# Editing a nanobody against a Burkholderiaceae HutD family protein

Target, a HutD family protein from Burkholderiaceae: MSPTLIRGAALVASPWKNGGGITREVASCAYEWRVSIADIDRDGPFSRFDGIDRLLIVLDGAGMTLGAGVLGEFDVASFPGEAPVTAHLANGPVRVFNLMTYRGAARASVDIVRAPGRRTLAADTVLLLCAQGSVEVQAGPACIALTPLDTLRIDRTNPVEIAIEGDGVLVCTSLDTEADS

Starting nanobody binder, numbered sequentially along the chain: QVQLQESGGGLVQPGGSLRLSCAASGRTPRNSVMGWFRQAPGKGREFVASISGDGGTTDYTDSVKGRFTISRDNAKNTMYLQMNNLKPEDTATYYCARDDFGSDTYSATFYQHWGQGTQVTVSS

A model of the two together, with the target as the first chain:
């Protein structure tokens, strides 16, 4: 097992075609799941995606209303991709974590962890995204420092214990491929 | 697994026409966006055109608007690029690509599947 560091500074910022924001892909698995970071600059409807489940977390900004829900910093929204939802920004741009999974092809869970702490992680893919502050992650022999938007990716089949130091916040995403989707 | 295979490239005189095809194998998610990118020697891949899963939304880079037309036939799992009034600056390797998640960007980094490329050379 060798963790992969995905530096936030290396992520490619891609403007939306409509000009309402930008997005950066953090990681994906074809046919299964995608994790991205979006900067939303104006109100608007979200695109609809048949057969996809979505999970959003506000990482930075004053927050937004998404459908009936009000989301502040680190609030989580889960909704089916078919749902007709519109974002209304509370005050200025909002940065969000966006997770898409194809229903039946992948299963995901997300945990927001404030350093310091320890976790035992067991999933096909684990993504440890630094959302705030600074975090040092020890996983086996590796010790890796993360700053905001850096992500540590761990692909494995066996549990790993990680130790988390510093004063930051991680968004920990666990992703498993579902059999026979 | 998805495999994309381009065909239809070749050598053509300025003002001529070519039609590129991209045949896809394997699963095709409903949200998939397909696109054409091109790469001249020593340059990065440039967005040319894209088409939504239902064919209802198309986009083109400015230099090809009015000359190129993207289309798809979902029954045949095939995408096409009709290229008319070809110019020497259109000379490039053309790649078809697919984004399984249908992201609303022009960036190549959001496409997971790529063909091997087909050469288009516009020369007198």
């Amino acid at each position: 097992m060798s963790p992969t560091l995905i530096r936030g500074a290396a992520l490619v910022a891609s403007p939306w075609k409509n000009g309402g924001g930008i997005t950066r892909e953090v990681a994906s698995c074809a046919y299964e799941w995608r994790v991205s970071i979006a900067d939303i600059d104006r109100d608007g409807p979200f695109s609809r995606f048949d057969g996809i489940d979505r999970l959003l977390i506000v990482l930075d900004g004053a927050g937004m209303t998404l459908g009936a829900g009000v989301l502040g910093e680190f609030d989580v929204a889960s909704f089916p991709g078919e749902a007709p939802v519109t974002a209304h920004l509370a005050n200025g741009p909002v940065r969000v974590f966006n997770l898409m999974t194809y229903r039946g092809a992948a299963r995901a869970s997300v945990d927001i962890v404030r350093a310091p702490g320890r976790r035992t992680l067991a999933a096909d893919t684990v993504l440890l995204l630094c959302a705030q502050g600074s975090v040092e992650v020890q996983a086996g022999p590796a010790c890796i420092a993360l700053t905001p938007l850096d992500t540590l990716r761990i692909d494995r089949t066996n549990p790993v214990e990680i130790a988390i130091e510093g004063d930051g916040v991680l968004v920990c995403t666990s992703l498993d491929t579902e059999a026979d989707s | 697994q998805v495999q994309l295979q381009e065909s239809g490239g070749g050598l053509v005189q300025p003002g001529g026409s070519l039609r590129l095809s991209c045949a896809a194998s394997g699963r095709t998610p409903r949200n998939s966006v397909m696109g054409w990118f091109r790469q001249a020697p020593g340059k990065g891949r440039e967005f040319v055109a894209s088409i939504s899963g239902d064919g209802g939304t198309t986009d083109y880079t400015d230099s090809v608007k009015g000359r190129f037309t993207i289309s798809r036939d979902n029954a045949k799992n095939t995408m096409y690029l009709q290229m008319n009034n070809l110019k020497p600056e259109d000379t490039a390797t053309y790649y078809c690509a697919r984004d399984d998640f249908g992201s609303d960007t022009y960036s190549a980094t959001f496409y997971q599947h790529w063909g091997q490329g087909t050469q288009v050379t516009v020369s007198s």

Nothing here was measured: every structure and every effect on binding is a computed prediction.

## Design 1: N31L+S103D

The binder's Asn31, in CDR1, rests against the target's Phe49 and hydrogen-bonds to its Tyr102 and Asp50 backbone. The binder's Ser103, in CDR3, hydrogen-bonds to the target's Arg34. Consider N31L+S103D. Does it raise, lower or preserve predicted binding?

Result: It lowers it sharply, and the starting design remains the current lead. The variant cannot be placed reliably on the target, so its contacts are unknown. Leucine lacks asparagine's hydrogen-bonding groups, which may matter, but either edit could be responsible.

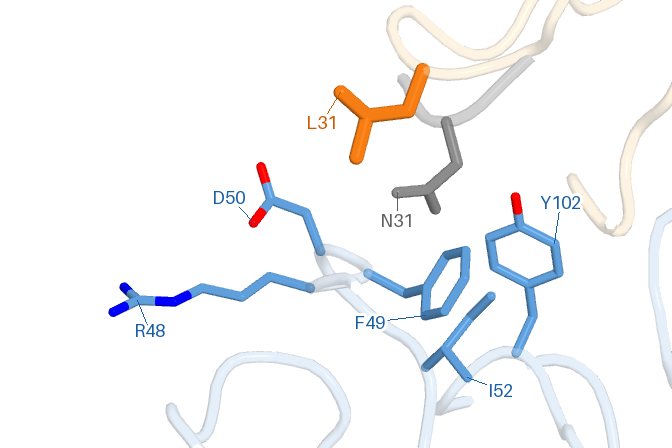
N31L laid onto the starting pose near the target's Phe49, Asp50 and Tyr102, with the old side chain gray, the new one orange and target residues blue. These views use one predicted model apiece and draw its polar contacts as dashes; the text counts only contacts that most of the models share.

## Design 2: Q112H

The binder's Gln112, late in CDR3, only grazes the target's Glu25, Ser28 and Arg34. Statement: Q112H would impair predicted recognition of the target. True?

Result: Not true; recognition is predicted to improve, and this becomes the current lead. His112 hydrogen-bonds to the target's Glu25, so the gain probably comes from turning a loose approach into a defined polar contact. Elsewhere, the binder's Phe101 reaches the target's Ile52, and Thr109 gains a hydrogen bond to the target's Ser14.

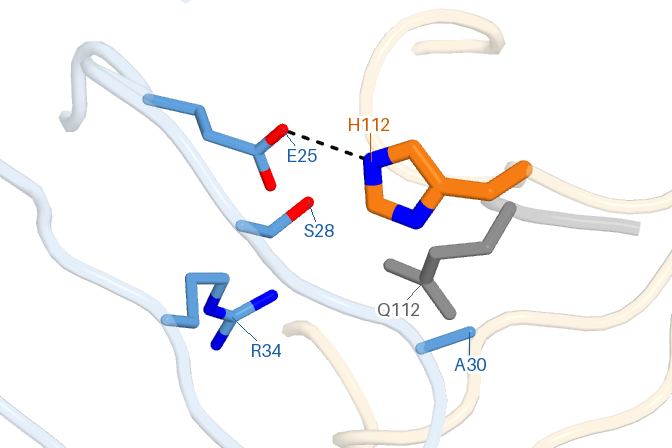
Q112H beside the target's Glu25, Ser28 and Arg34.

## Design 3: G53R+T109A

The binder's Gly53, in CDR2, has no lasting contact with the target. Its Thr109, in CDR3, lies against the target's Val12 and hydrogen-bonds to Ser14. Is G53R+T109A expected to increase affinity?

Result: Yes, an increase is expected, and both edits pass into the current lead. Ala109 keeps the nonpolar contact with Val12 but gives up the hydrogen bond, while Arg53 finds no steady partner on the target. These contacts do not explain the gain.

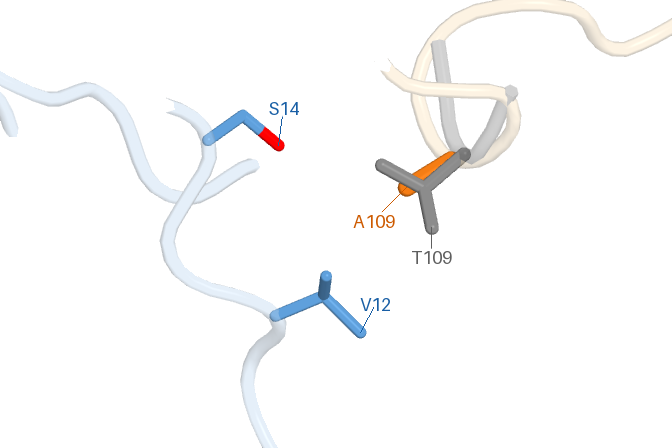
T109A beside the target's Val12 and Ser14.

## Design 4: D104E+F110M

In CDR3, the binder's Asp104 forms a backbone-to-backbone hydrogen bond with the target's Lys17. The binder's Phe110 covers the target's Ser14, Thr23, Arg24, Glu25 and Arg34, with a backbone hydrogen bond to the last. Could you tell me whether D104E+F110M improves predicted affinity?

Result: Yes, predicted affinity improves, and the current lead takes up both edits. Glu104 keeps the backbone bond. Met110 still touches Ser14, Thr23 and Glu25, although it loses Arg24 and Arg34, and the binder's Asp99 also loses its salt bridge to Arg34. Flexible methionine may fit this polar surface more easily than a rigid ring, but its effect is not isolated.

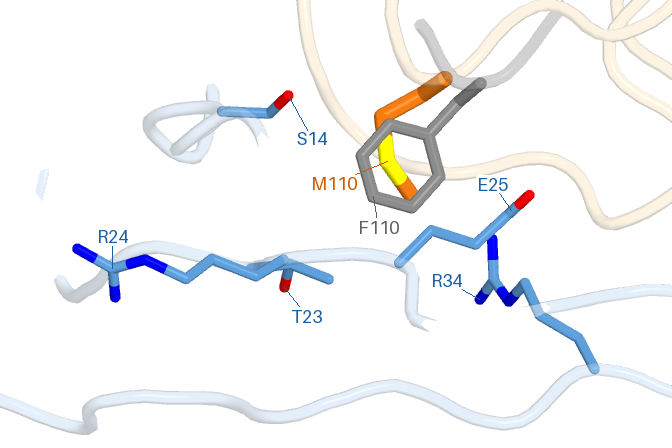
F110M among the target's Ser14, Thr23, Arg24, Glu25 and Arg34.

## Design 5: F101R

The binder's Phe101, in CDR3, nestles among the target's Trp33, Arg34, Ile52, Met100 and Tyr102. Would F101R be a step backward for predicted binding?

Result: Yes, predicted binding worsens greatly, and the current lead stands. No dependable bound arrangement emerges. Arginine probably fails because it brings a charge into a largely hydrophobic pocket, next to the target's already positive Arg34.

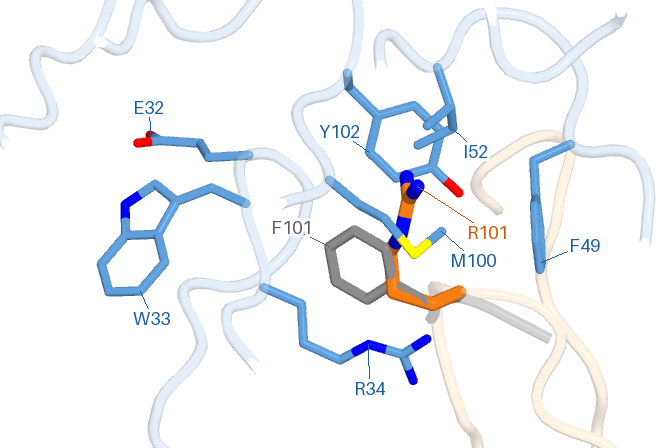
F101R laid onto the current lead's pose, among the target's Trp33, Arg34, Ile52, Met100 and Tyr102.

## Design 6: N31S+R98L

The binder's Asn31 still meets the target's Phe49, Asp50 and Tyr102, while its Arg98, at the start of CDR3, hydrogen-bonds to the target's Tyr31. Consider N31S+R98L. Does predicted binding rise, fall or hold?

Result: It rises, making this the current lead. Ser31 sits against the target's Phe49, Ile52 and Tyr102, and its backbone hydrogen-bonds to Tyr102. Leu98 makes no regular target contact, but the backbone of the binder's framework residue Val2 now bonds to Tyr31, and the Asp99 salt bridge to the target's Arg34 returns. A smaller residue at binder position 31 may let CDR1 settle closer, though either edit could supply the gain.

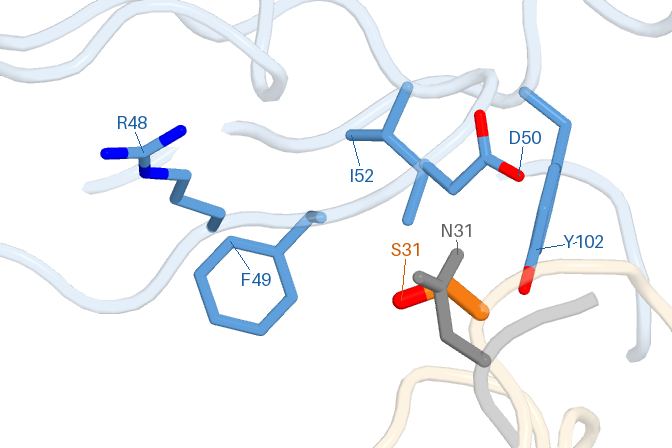
N31S beside the target's Phe49, Asp50, Ile52 and Tyr102.

## Design 7: S31D+D99M

The binder's Ser31 lies against the target's Phe49, Ile52 and Tyr102, and its Asp99, in CDR3, pairs with the target's Arg34. Statement: S31D+D99M would impair modelled recognition. True?

Result: True, modelled recognition is badly impaired, and neither edit is kept. Asp31 only brushes the target, and Met99 has no stable contact. Both are plausible culprits: one puts a negative charge near the target's Asp50 and its hydrophobic neighbors, and the other removes a salt bridge.

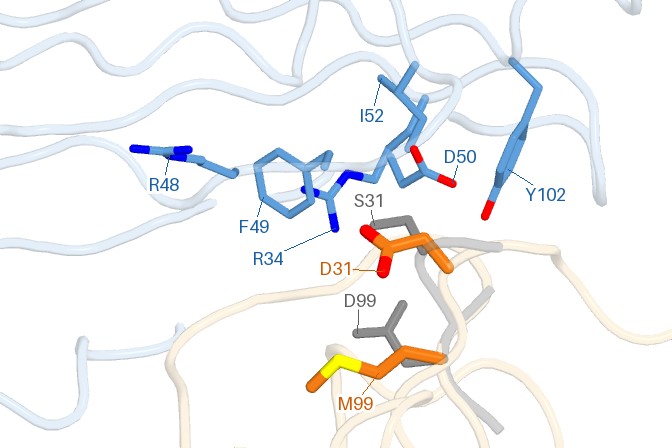
S31D+D99M with the target's Arg34, Phe49, Asp50, Ile52 and Tyr102.

## Design 8: R30T+D99E

The binder's Arg30, in CDR1, leans on the target's Asp50 but lies near the target's similarly charged Arg103. The binder's Asp99 forms its salt bridge with the target's Arg34. Is R30T+D99E expected to increase affinity?

Result: No; a decrease is expected, so the current lead is unchanged. Thr30 hydrogen-bonds to the Asp50 backbone and Glu99 keeps the salt bridge, but the binder's Ser31 slips off the target's Phe49 and Ile52. That lost packing may outweigh any relief from removing the like charge.

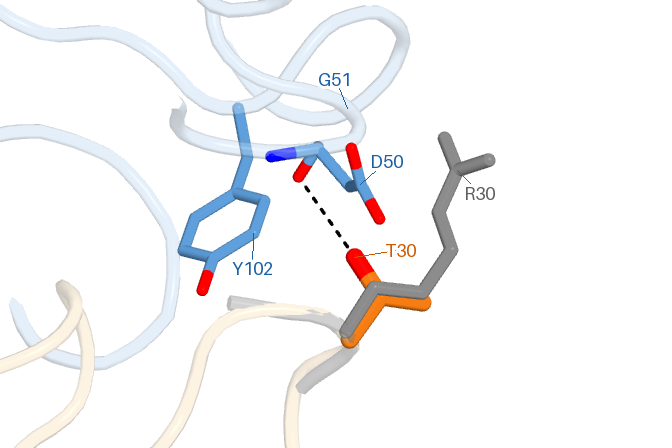
R30T near the target's Asp50, Gly51 and Tyr102.

## Design 9: Y106H

The binder's Tyr106, in CDR3, rests against the target's Lys17. Can you say whether Y106H improves predicted affinity?

Result: No, predicted affinity is about steady, and the current lead is retained. His106 also rests against Lys17, suggesting that a smaller ring can do the same job. The binder's Ser50 loses its hydrogen bond to that lysine at little apparent cost.

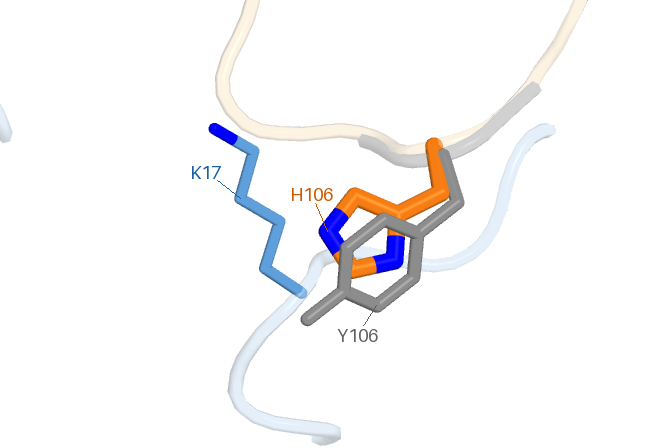
Y106H next to the target's Lys17.

## Design 10: F101W+M110E

The binder's Phe101 occupies the target pocket around Trp33, Ile52 and Met100. In the current lead, its Met110 touches the target's Ser14, Glu25 and Arg34, with a backbone hydrogen bond to Arg34. Would F101W+M110E set predicted binding back?

Result: Yes, by a long way, and the edits are dropped. Trp101 keeps the pocket contacts and adds the target's Glu32. Glu110 hydrogen-bonds to Ser14 and forms a salt bridge with Arg34, but lies close to the negative Glu25, while the binder's Asp99 loses its own bridge to Arg34. Charge repulsion, competition for Arg34 or tryptophan's bulk could each contribute.

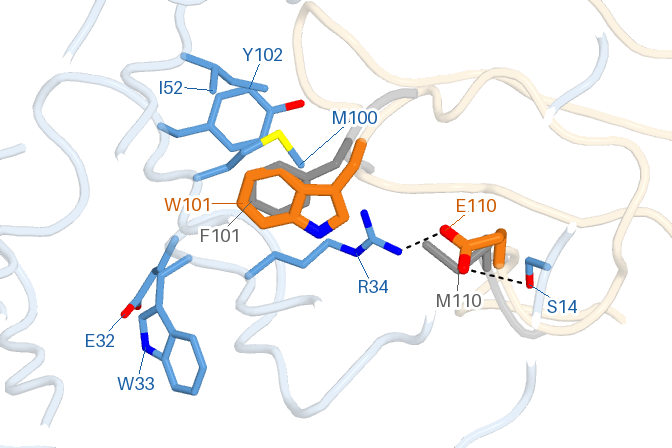
F101W+M110E with the target's Ser14, Trp33, Arg34, Ile52, Met100 and Tyr102.

## Design 11: F101Y+Y106W

The binder's Phe101 fills the target's hydrophobic pocket, and its Tyr106 lies against the target's Lys17. Consider F101Y+Y106W. Is computed binding raised, lowered or preserved?

Result: It is lowered a great deal, and the current lead stays. Tyr101 remains in the pocket and adds a hydrogen bond to the target's Trp33 backbone, while Trp106 still touches Lys17. However, the binder's Ser31 loses the target's Phe49, and its Asp100 no longer rests against the target's Tyr31. One or both larger side chains may push neighboring contacts out of place.

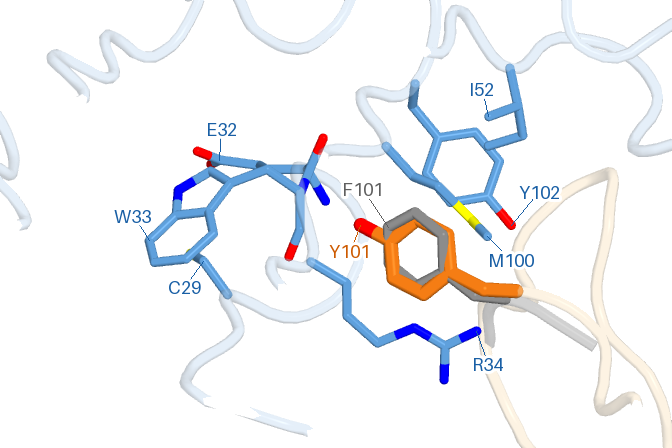
F101Y among the target's Trp33, Arg34, Ile52, Met100 and Tyr102.

## Design 12: P29A+M110E

The binder's Pro29, in CDR1, touches the target's Tyr31 and Tyr102, and its Met110 spans the target's Ser14, Glu25 and Arg34. Statement: P29A+M110E would weaken predicted recognition. True?

Result: True, predicted recognition weakens severely, and the current lead holds. Ala29 keeps Tyr102 but loses Tyr31. Glu110 trades methionine's packing for a salt bridge to Arg34, and the binder's Asp99 and Asp100 both lose theirs. As in design 10, the new acid seems to displace existing partners of Arg34, although the loss of proline may also hurt.

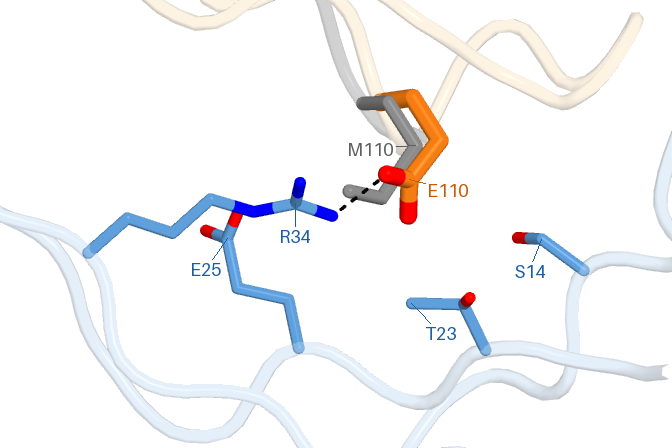
M110E near the target's Ser14, Thr23, Glu25 and Arg34.

## Design 13: S50T+Y106K

The binder's Ser50, in CDR2, hydrogen-bonds to the target's Lys17, the residue that the binder's Tyr106 rests against. Is S50T+Y106K expected to increase affinity?

Result: No; a large decrease is expected, and neither edit goes forward. Neither Thr50 nor Lys106 stays in contact with the target, and CDR1 loosens too. Since design 9 tolerates losing the Ser50 bond, the likelier cause is replacing a ring with a positive charge near Lys17, though the edits are not tested separately.

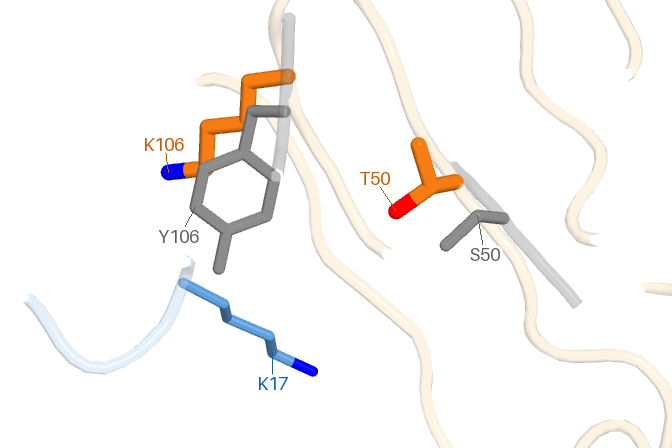
S50T+Y106K around the target's Lys17.

## Design 14: F101M

The binder's Phe101 contacts the target's Trp33, Arg34, Ile52, Met100 and Tyr102. Would you tell me whether F101M improves modelled affinity?

Result: No, modelled affinity hardly moves, so the current lead keeps phenylalanine. Met101 reaches the same target residues. Taken with F101R, this suggests that the pocket needs a hydrophobic side chain of suitable size, which need not be aromatic.

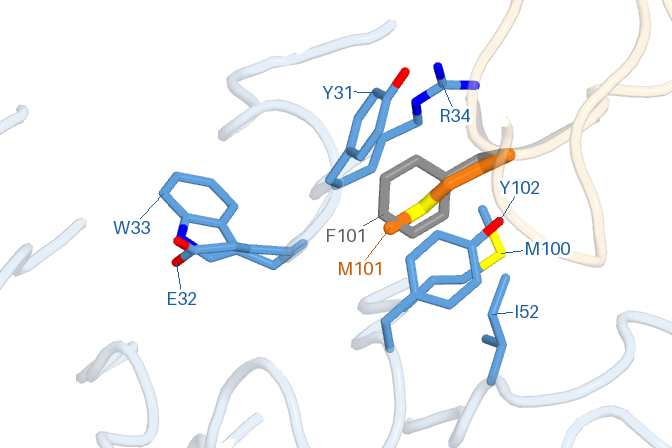
F101M among the target's Trp33, Arg34, Ile52, Met100 and Tyr102.

## Design 15: E104D+A109T

The binder's Glu104 bonds through its backbone to the target's Lys17, and its Ala109 touches the target's Val12. Would E104D+A109T, which restores both starting residues, be a step backward for predicted binding?

Result: No, it is more like standing still, and the current lead is not replaced. Asp104 keeps the backbone bond and also leans on Lys17, while Thr109 regains its hydrogen bond to the target's Ser14. This hints that the gains in designs 3 and 4 owe more to G53R and F110M, though neither is tested alone.

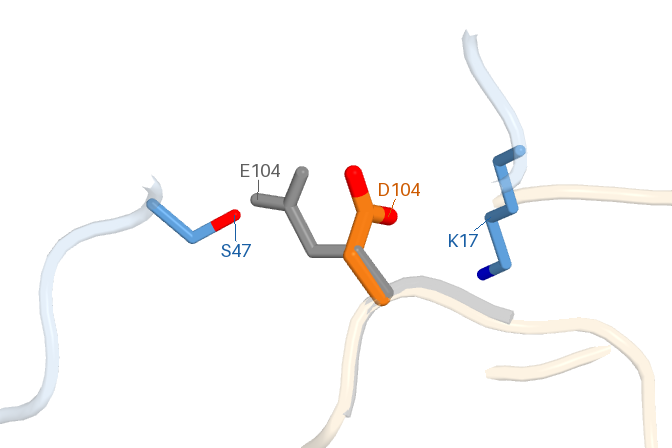
E104D near the target's Lys17 and Ser47.

## What the predictions favor

The best overall is design 6, which carries N31S+G53R+R98L+D104E+T109A+F110M+Q112H. It is predicted to bind far better than the starting nanobody, and its interface is modelled with confidence.

Final sequence: QVQLQESGGGLVQPGGSLRLSCAASGRTPRSSVMGWFRQAPGKGREFVASISRDGGTTDYTDSVKGRFTISRDNAKNTMYLQMNNLKPEDTATYYCALDDFGSETYSAAMYHHWGQGTQVTVSS

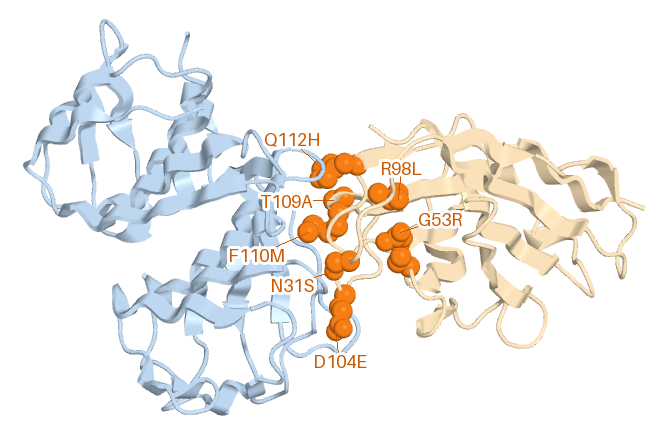
The whole final complex, with the target pale blue, the binder pale orange and side chains that differ from the start shown as orange spheres.

CDR3 carries most of the predicted interface. The target's pocket of Trp33, Arg34, Ile52, Met100 and Tyr102 favors phenylalanine or methionine at binder position 101. The target's Arg34 pairs with the binder's Asp99 and Asp100 and hydrogen-bonds to Ser103. Nearby, the predictions favor uncharged methionine at binder position 110 and histidine at 112, which bonds to the target's Glu25.

The target's Lys17 suits a tyrosine or histidine ring at binder position 106, a salt bridge from the binder's Asp59 and a backbone bond from position 104, where either acid serves. Binder position 109 accepts alanine or threonine against the target's Val12. In CDR1, the predictions favor keeping Pro29 and Arg30, with a small, neutral serine at 31 against the target's Phe49, Ile52 and Tyr102.

The clearest thing to avoid is arginine at binder position 101. Evidence from paired edits also argues against larger rings at 101, leucine or aspartate at 31, glutamate at 110, lysine or tryptophan at 106, and removing the acid at 99. An added hydrogen bond or salt bridge is not favored when it comes at the cost of the contacts around it.